The binder covered a patch of loops, strands and a short helical stretch on its target, the putative galactitol-specific IIB component of a PTS system from the Terrabacteria group. The starting design was a 63-residue minibinder that laid two helices across this surface.

Target sequence: MKKCKILCVCGSGTVSSAMVAGKITEQLNERGWEVHAVETSPNGVETALSGDTYDLIACVSPVYQDFGIPKVNAVGMLTGMSENQVIEECLKILDNK

Starting binder: MSEEEYYEYVLEVLKEWIEPSMNFIIENFETASEKNIENAISHAEGDLAEYIKVKRKLEELRQ

Structure prediction before any mutation:
């Protein structure tokens, strides 16, 4: 399997970020990607990025600052109504890394 | 949590994120980097699109 590292950002309770990270991991696994997902709050993004390299940032809550890493609005994983769209956006980024 | 209760929760979460994104754009579009404004616009568009879908689904459940 191809490997990637994803930073998942959520500003509300840890349950929603864990659910979204798990759904992304599972669906990217089905597409041939081994995913290492790290969860953080918006306040923790800079610290997380200083400590490791990430292939994309999955934003459940907004991250406005540009860190030179591609972002995906992952709120469709939370709603359950646009999961395929979120995964396709992730794949576009990952297939071009 | 029922499906209806879950969508009600999600609508409140989306509102909590949409408003700050709009305020960020309004307060910073003259001084923030182009990339930061583009990120805020992109996220707000995604959140609004989801808000509309969830609101529609919730109305269907309440018939």
């Amino acid at each position: 399997m191809k490997k990637c590292k994803i930073l998942c950002v959520c500003g509300s309770g840890t349950v929603s970020s864990a659910m979204v990270a798990g759904k992304i991991t599972e669906q990217l696994n089905e597409r041939g990607w081994e995913v290492h997902a790290v969860e953080t709050s918006p306040n923790g993004v800079e610290t997380a990025l200083s400590g490791d390299t990430y292939d994309l940032i999955a934003c459940v809550s907004p991250v406005y600052q540009d860190f030179g890493i591609p972002k995906v609005n992952a709120v469709g994983m939370l709603t359950g109504m646009s999961e395929n769209q979120v995964i396709e956006e992730c794949l576009k980024i990952l297939d071009n890394k | 949590m029922s499906e209806e209760e879950y969508y009600e929760y999600v609508l409140e979460v989306l509102k909590e994120w949409i408003e700050p994104s709009m305020n960020f754009i309004i307060e910073n579009f003259e001084t923030a980097s182009e990339k930061n404004i583009e990120n805020a616009i992109s996220h707000a568009e995604g959140d609004l699109a989801e808000y509309i879908k969830v609101k529609r689904k919730l109305e269907e459940l309440r018939q």

Nothing here was measured; every structure and outcome came from computational prediction. Each trial edited the running best, initially the starting binder, and its edits were carried forward only where stated.

Trial 1 made Ser21Leu in the first helix, where the serine lay against target Tyr64 and hydrogen-bonded to it. The edit was predicted to impair binding. The binder adopted a different pose, with the leucine only grazing target Val75 and Thr79, which suggested that the small polar serine helped set the binder's position.

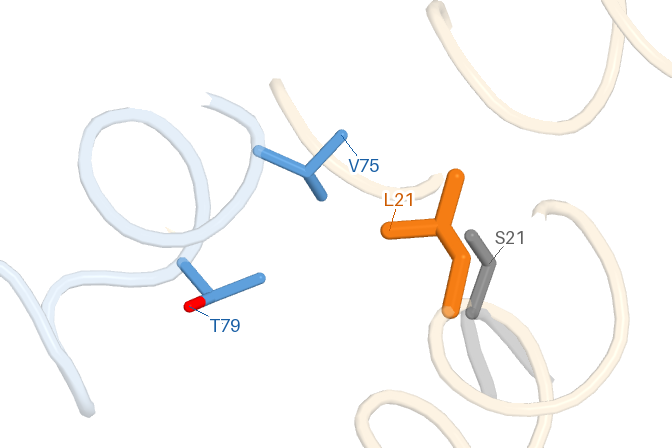
Ser21Leu with target Val75 and Thr79, the old binder laid onto the new pose (old side chain gray, new one orange, target residues blue). Each close-up shows one of several predicted models, with close polar atoms joined by dashes; the text follows the consensus of the predictions, so the two can differ.

Trial 2 made Glu50Thr in the second helix. The glutamate rested on target Val75, Gly76 and Thr79 and hydrogen-bonded to Thr79 and Ser82. This variant was expected to be a much weaker binder. Threonine kept only the Val75 contact, probably because it was too short to reach the polar partners.

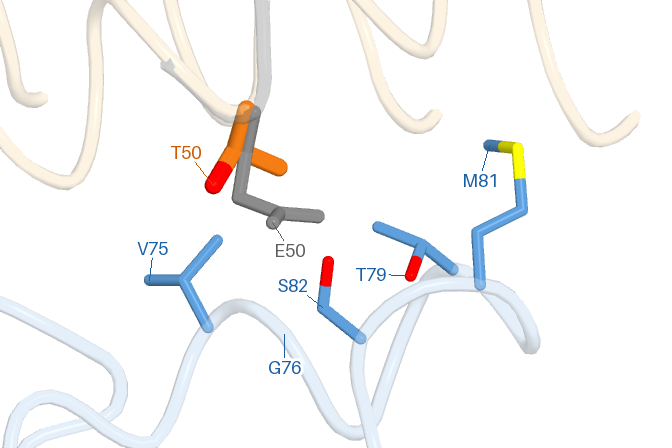
Glu50Thr with target Val75, Gly76, Thr79, Met81 and Ser82.

In trial 3, His43Ser replaced a second-helix residue that contacted target Cys59, Pro62 and Asn73 and made a backbone hydrogen bond to Asn73. It was predicted to be damaging. Serine found no lasting contact, so the site seemed to need a larger side chain.

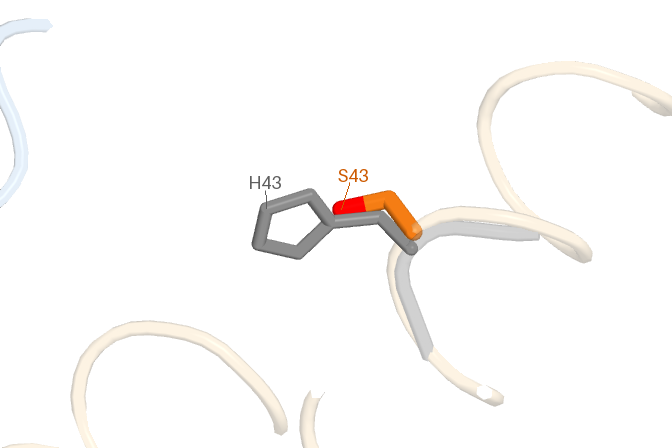
His43Ser, with the old binder laid onto the new pose and no target residue drawn.

Trial 4 tested Asn39Ser, one turn earlier, where the asparagine leaned on target Tyr64 and hydrogen-bonded to its backbone. The edit was predicted to improve binding and was carried forward. Serine bonded instead to the backbone of target Val63 and to Lys71; its short reach apparently suited these polar groups.

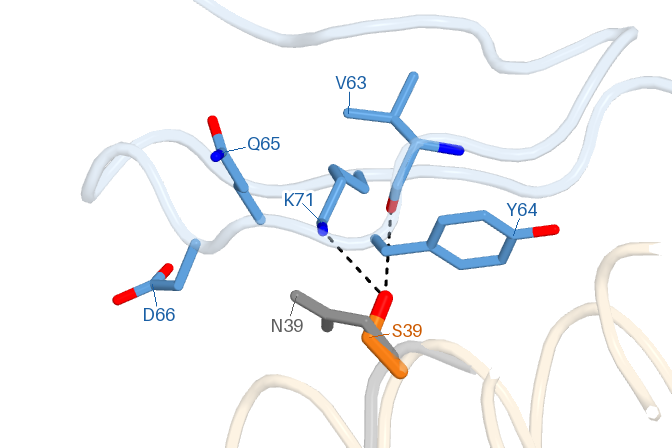
Asn39Ser with target Val63, Tyr64 and Lys71.

Trial 5, Phe24Tyr, added a hydroxyl to a first-helix ring that sat against target Tyr64. It was predicted to be tolerated, with no clear gain, and phenylalanine stayed. Tyrosine made the same contact, and its hydroxyl gained no hydrogen bond to the target.

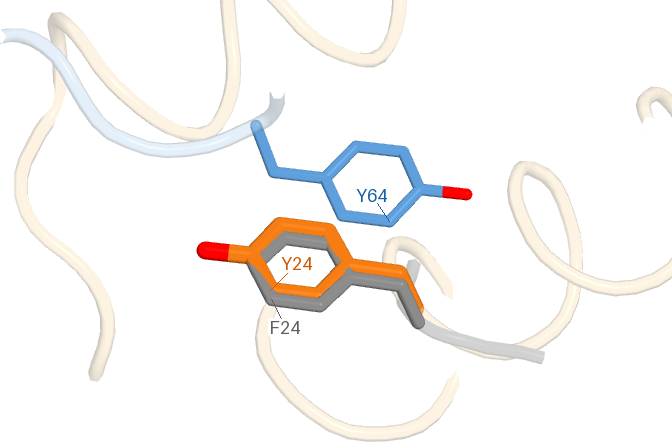
Phe24Tyr beside target Tyr64.

Trial 6 combined His43Tyr, Gly46Trp and Lys53Ala. The histidine contacted target Cys59, Pro62 and Asn73, the glycine skimmed Asn73 and Val75, and the lysine touched Met81 and hydrogen-bonded to Ser82. Together the edits were predicted to be severely damaging. Tyrosine added target Val63 and Tyr64, tryptophan reached Asn73, Gln85, Val86 and Glu89, and alanine kept only Met81. Binder Leu14 and Asn36 lost their contacts, so the added bulk may have unseated the helices, although no single edit could be blamed.

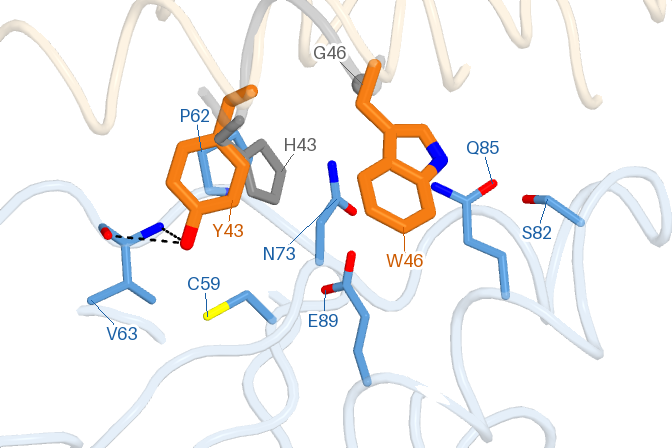
His43Tyr and Gly46Trp with target Cys59, Pro62, Asn73, Gln85 and Glu89.

Trial 7 repeated His43Ser, now alongside binder Ser39, again removing the ring from target Cys59, Pro62 and Asn73. It was predicted to impair binding greatly. The new serine had no stable partner, and binder Phe24, Lys35 and Asn36 lost packing against the target's Tyr64 to Asp66 loop, as though the ring had supported that region too.

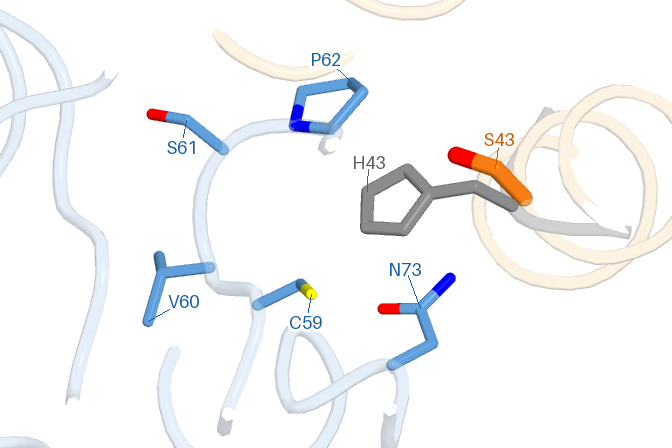
His43Ser with target Cys59, Pro62 and Asn73.

In trial 8, Tyr6Phe altered a first-helix residue that hydrogen-bonded to the backbone of target Leu78. The result was expected to be a weaker binder. Phenylalanine merely brushed target Leu78 and Thr79, implying that the hydroxyl was the useful part.

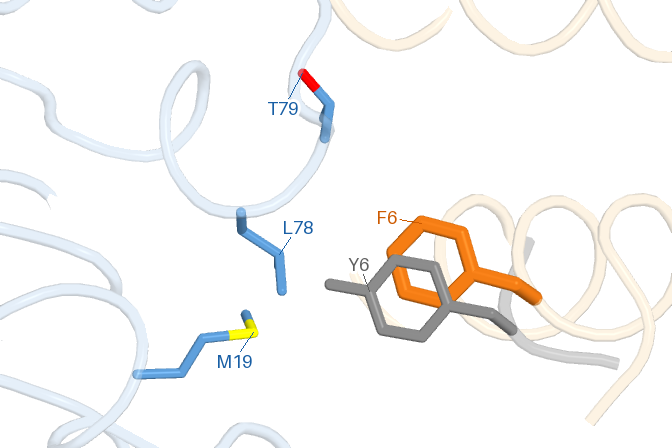
Tyr6Phe with target Met19, Leu78 and Thr79.

Trial 9 made Asn36Asp early in the second helix, where the asparagine touched target Gln65 and hydrogen-bonded to the backbone of Asp66. The edit was predicted to be neutral and was not kept. Aspartate preserved both interactions, probably through its similar shape, although binder Val54 lost contact with target Met81.

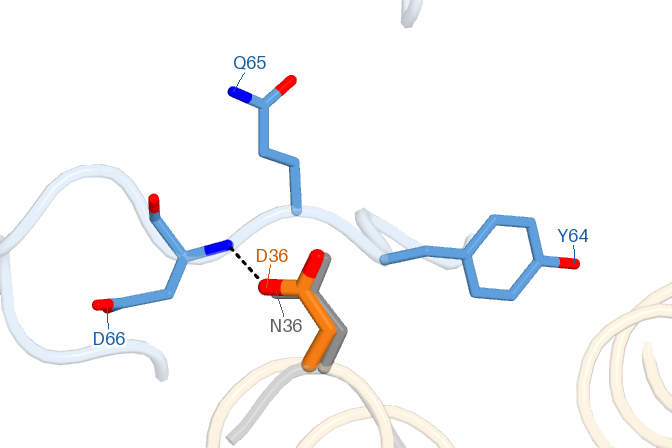
Asn36Asp with target Tyr64, Gln65 and Asp66.

Trial 10, Phe24Leu, exchanged the ring beside target Tyr64 for a branched side chain. It was predicted to be damaging. Leucine still met Tyr64, but binder Asn36 came away from target Gln65. Since tyrosine had been tolerated here, an aromatic face probably fitted best.

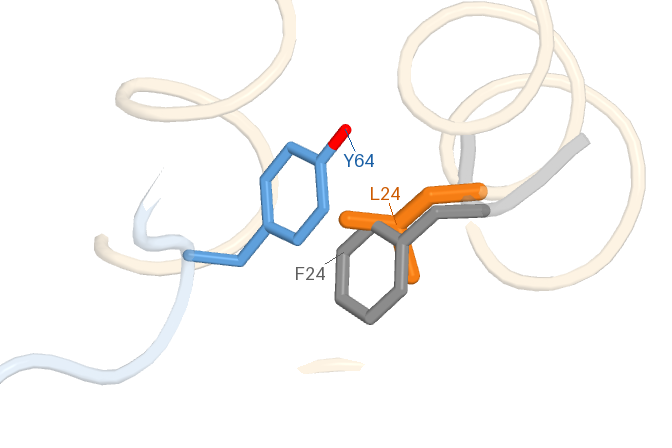
Phe24Leu beside target Tyr64.

Trial 11 joined Trp17Leu, Ser21Trp and Lys53Met. The first-helix tryptophan covered target Cys10, Val60, Ser61, Pro62, Val75 and Leu78, while the serine bonded to Tyr64 and the lysine to Ser82. The set was predicted to impair binding. Leucine retained only target Val60 and Pro62, the new tryptophan lay on Pro62 and Tyr64, and methionine touched Met81. Lost packing and hydrogen bonds plausibly outweighed a new salt bridge between binder Lys35 and target Asp66.

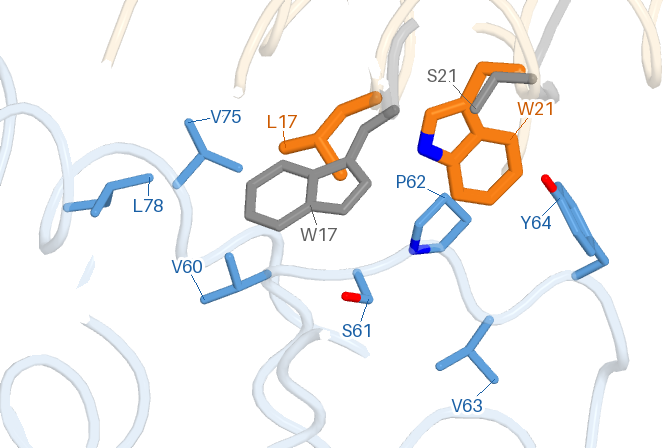
Trp17Leu and Ser21Trp with target Val60, Pro62, Tyr64, Val75 and Leu78.

Trial 12 made Ser21Asp, Ser39Thr and Ala40Ile. Binder Ser21 and Ala40 both touched target Tyr64, and binder Ser39 bonded to target Val63 and Lys71. A weaker binder was expected. Aspartate kept the hydrogen bonding to Tyr64 and isoleucine lay against it, but threonine hardly reached Lys71, and binder Lys35 and Asn36 lost their contacts. The larger side chains may together have crowded this target loop.

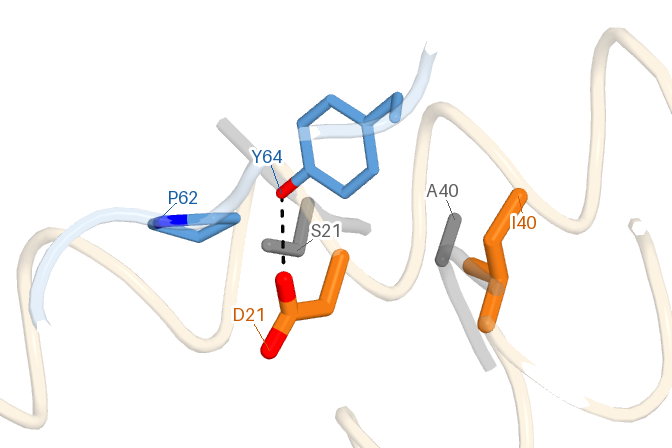
Ser21Asp and Ala40Ile with target Pro62 and Tyr64.

Trial 13, His43Phe, changed the ring facing target Cys59, Pro62 and Asn73. It was predicted to be advantageous and entered the running best. Phenylalanine gave up the backbone hydrogen bond but held those neighbours and added target Val63 and Tyr64. Binder Trp17 gained a hydrogen bond to target Ser61, and binder Lys35 a salt bridge to target Asp66. A larger, nonpolar ring seemed to fill the site better; the similar tyrosine had been tried only alongside other edits.

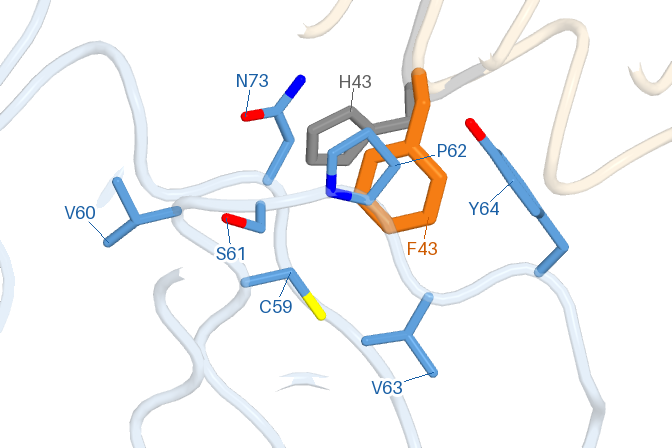
His43Phe with target Cys59, Pro62, Val63, Tyr64 and Asn73.

Trial 14 combined Trp17Tyr, Pro20Met and Glu50Gln. The tryptophan spanned target Val60 to Pro62, Val75 and Leu78, the proline grazed Tyr64, and the glutamate touched Val75 and bonded to Thr79 and Ser82. This design was expected to be a stronger binder, and all three edits were kept. Tyrosine contacted only target Val60 to Pro62, methionine still just grazed Tyr64, and glutamine preserved the glutamate's interactions. Binder Lys53 lost its bond to target Ser82. The contacts did not explain the gain.

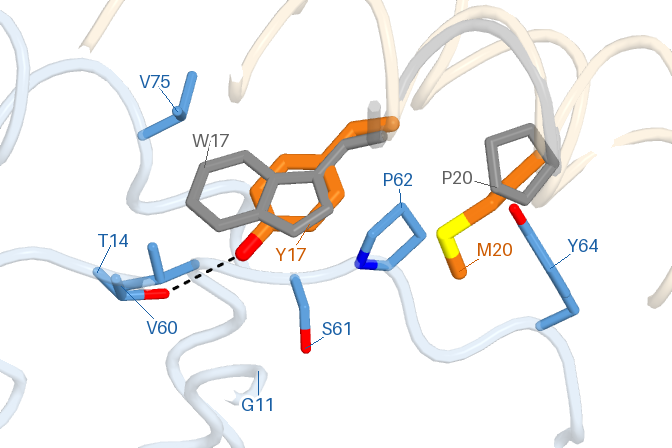
Trp17Tyr and Pro20Met with target Val60, Ser61, Pro62 and Tyr64.

Trial 15 made Tyr6Glu, Ser21Pro and Asp47Ala, at residues that hydrogen-bonded to target Leu78, Tyr64 and Asn73, respectively. The combination was predicted to be highly damaging. All those bonds disappeared, though proline still touched Tyr64, and binder Phe43 lost target Val63 and Tyr64. The missing bonds probably mattered, and proline may also have strained the helix.

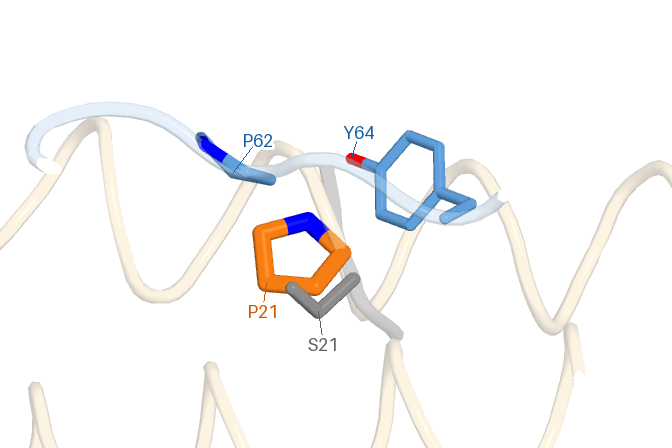
Ser21Pro with target Pro62 and Tyr64.

In trial 16, Tyr9Met replaced a first-helix residue with no persistent target contact. It was predicted to leave binding about the same and was not adopted. Methionine made no lasting contact either, consistent with a position outside the interface.

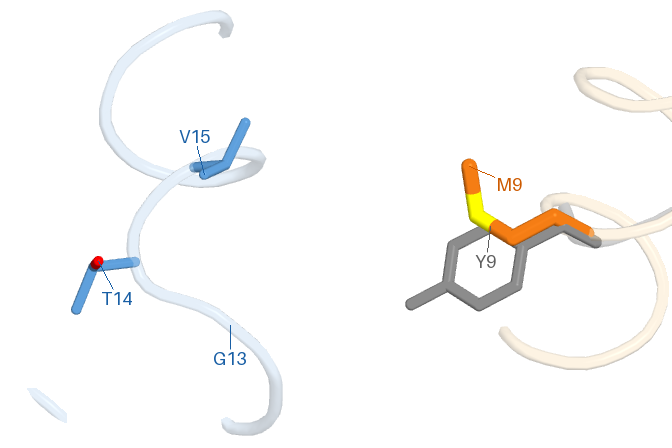
Tyr9Met with target Gly13, Thr14 and Val15.

Trial 17 brought together Tyr17Asp, Ser39Asn and Ala40Met. The tyrosine covered target Val60 to Pro62, the serine bonded to Val63 and Lys71, and both serine and alanine touched Tyr64. These edits were predicted to impair binding sharply. Aspartate held only Pro62, asparagine scarcely met Lys71, and methionine stayed on Tyr64, while binder Phe43 slipped off target Pro62. Placing a charge against a largely nonpolar patch and losing the serine's bonds could both have contributed.

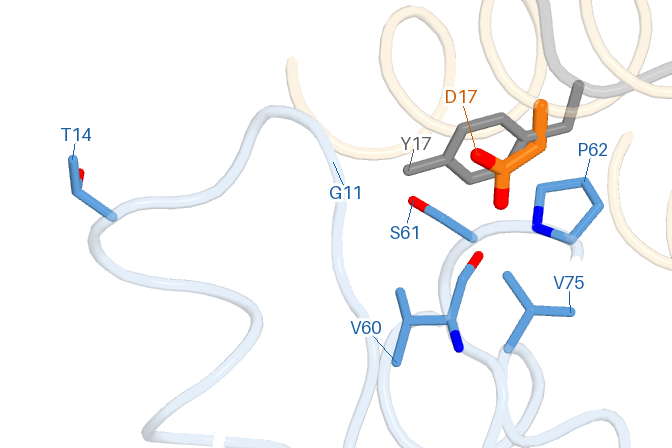
Tyr17Asp with target Val60, Ser61, Pro62 and Val75.

Trial 18 tested Leu14Lys, where the first-helix leucine rested on target Val75. The variant was expected to be a far weaker binder. Lysine touched the same residue, so the contacts alone gave no explanation, but burying a charge beside valine was a plausible cost.

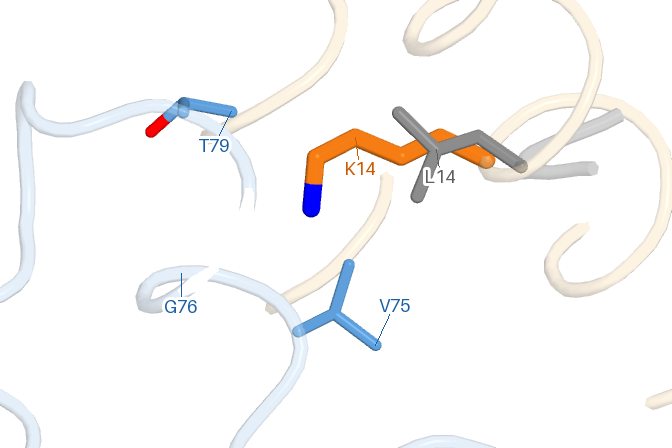
Leu14Lys with target Val75, Gly76 and Thr79.

The overall best was the design from trial 14, carrying Trp17Tyr, Pro20Met, Asn39Ser, His43Phe and Glu50Gln. It was predicted to bind far better than the starting design, and its interface was modelled with confidence.

Final binder: MSEEEYYEYVLEVLKEYIEMSMNFIIENFETASEKNIESAISFAEGDLAQYIKVKRKLEELRQ

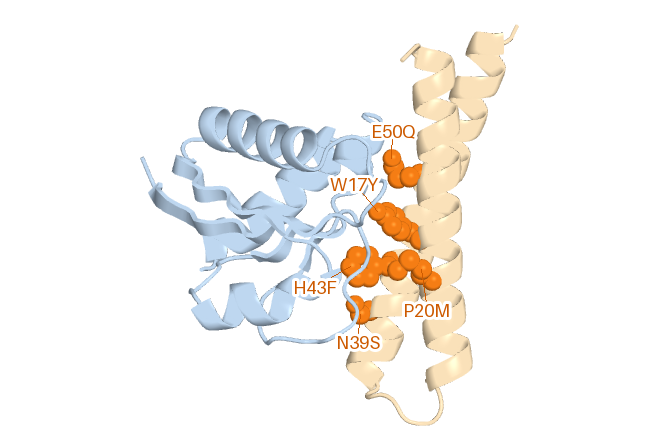
The final complex, with the target pale blue, the binder pale orange and the side chains that differ from the start as orange spheres.

The predictions favored a binder that gripped the target's Cys59 to Asp66 stretch with rings and small polar side chains. The clearest gains, each isolated by a single edit, came from binder Phe43, spread across target Cys59, Pro62 to Tyr64 and Asn73, and binder Ser39, bonded to target Val63 and Lys71. Around target Tyr64, the preferred binder had serine at 21, an aromatic ring at 24 and alanine at 40, while tyrosine at 17 covered target Val60 to Pro62. Positions 17 and 40 were changed only in combinations, so those preferences were less certain.

Along the target's Val75 to Ser82 stretch, the predictions favored nonpolar leucine at binder position 14, a tyrosine hydroxyl at 6, and a long polar side chain, glutamine or glutamate, at 50. They argued against a charge like lysine's at 14, short side chains at 43 or 50, added bulk at 21, and giving up the hydrogen bonds made by positions 6, 21, 39 and 50.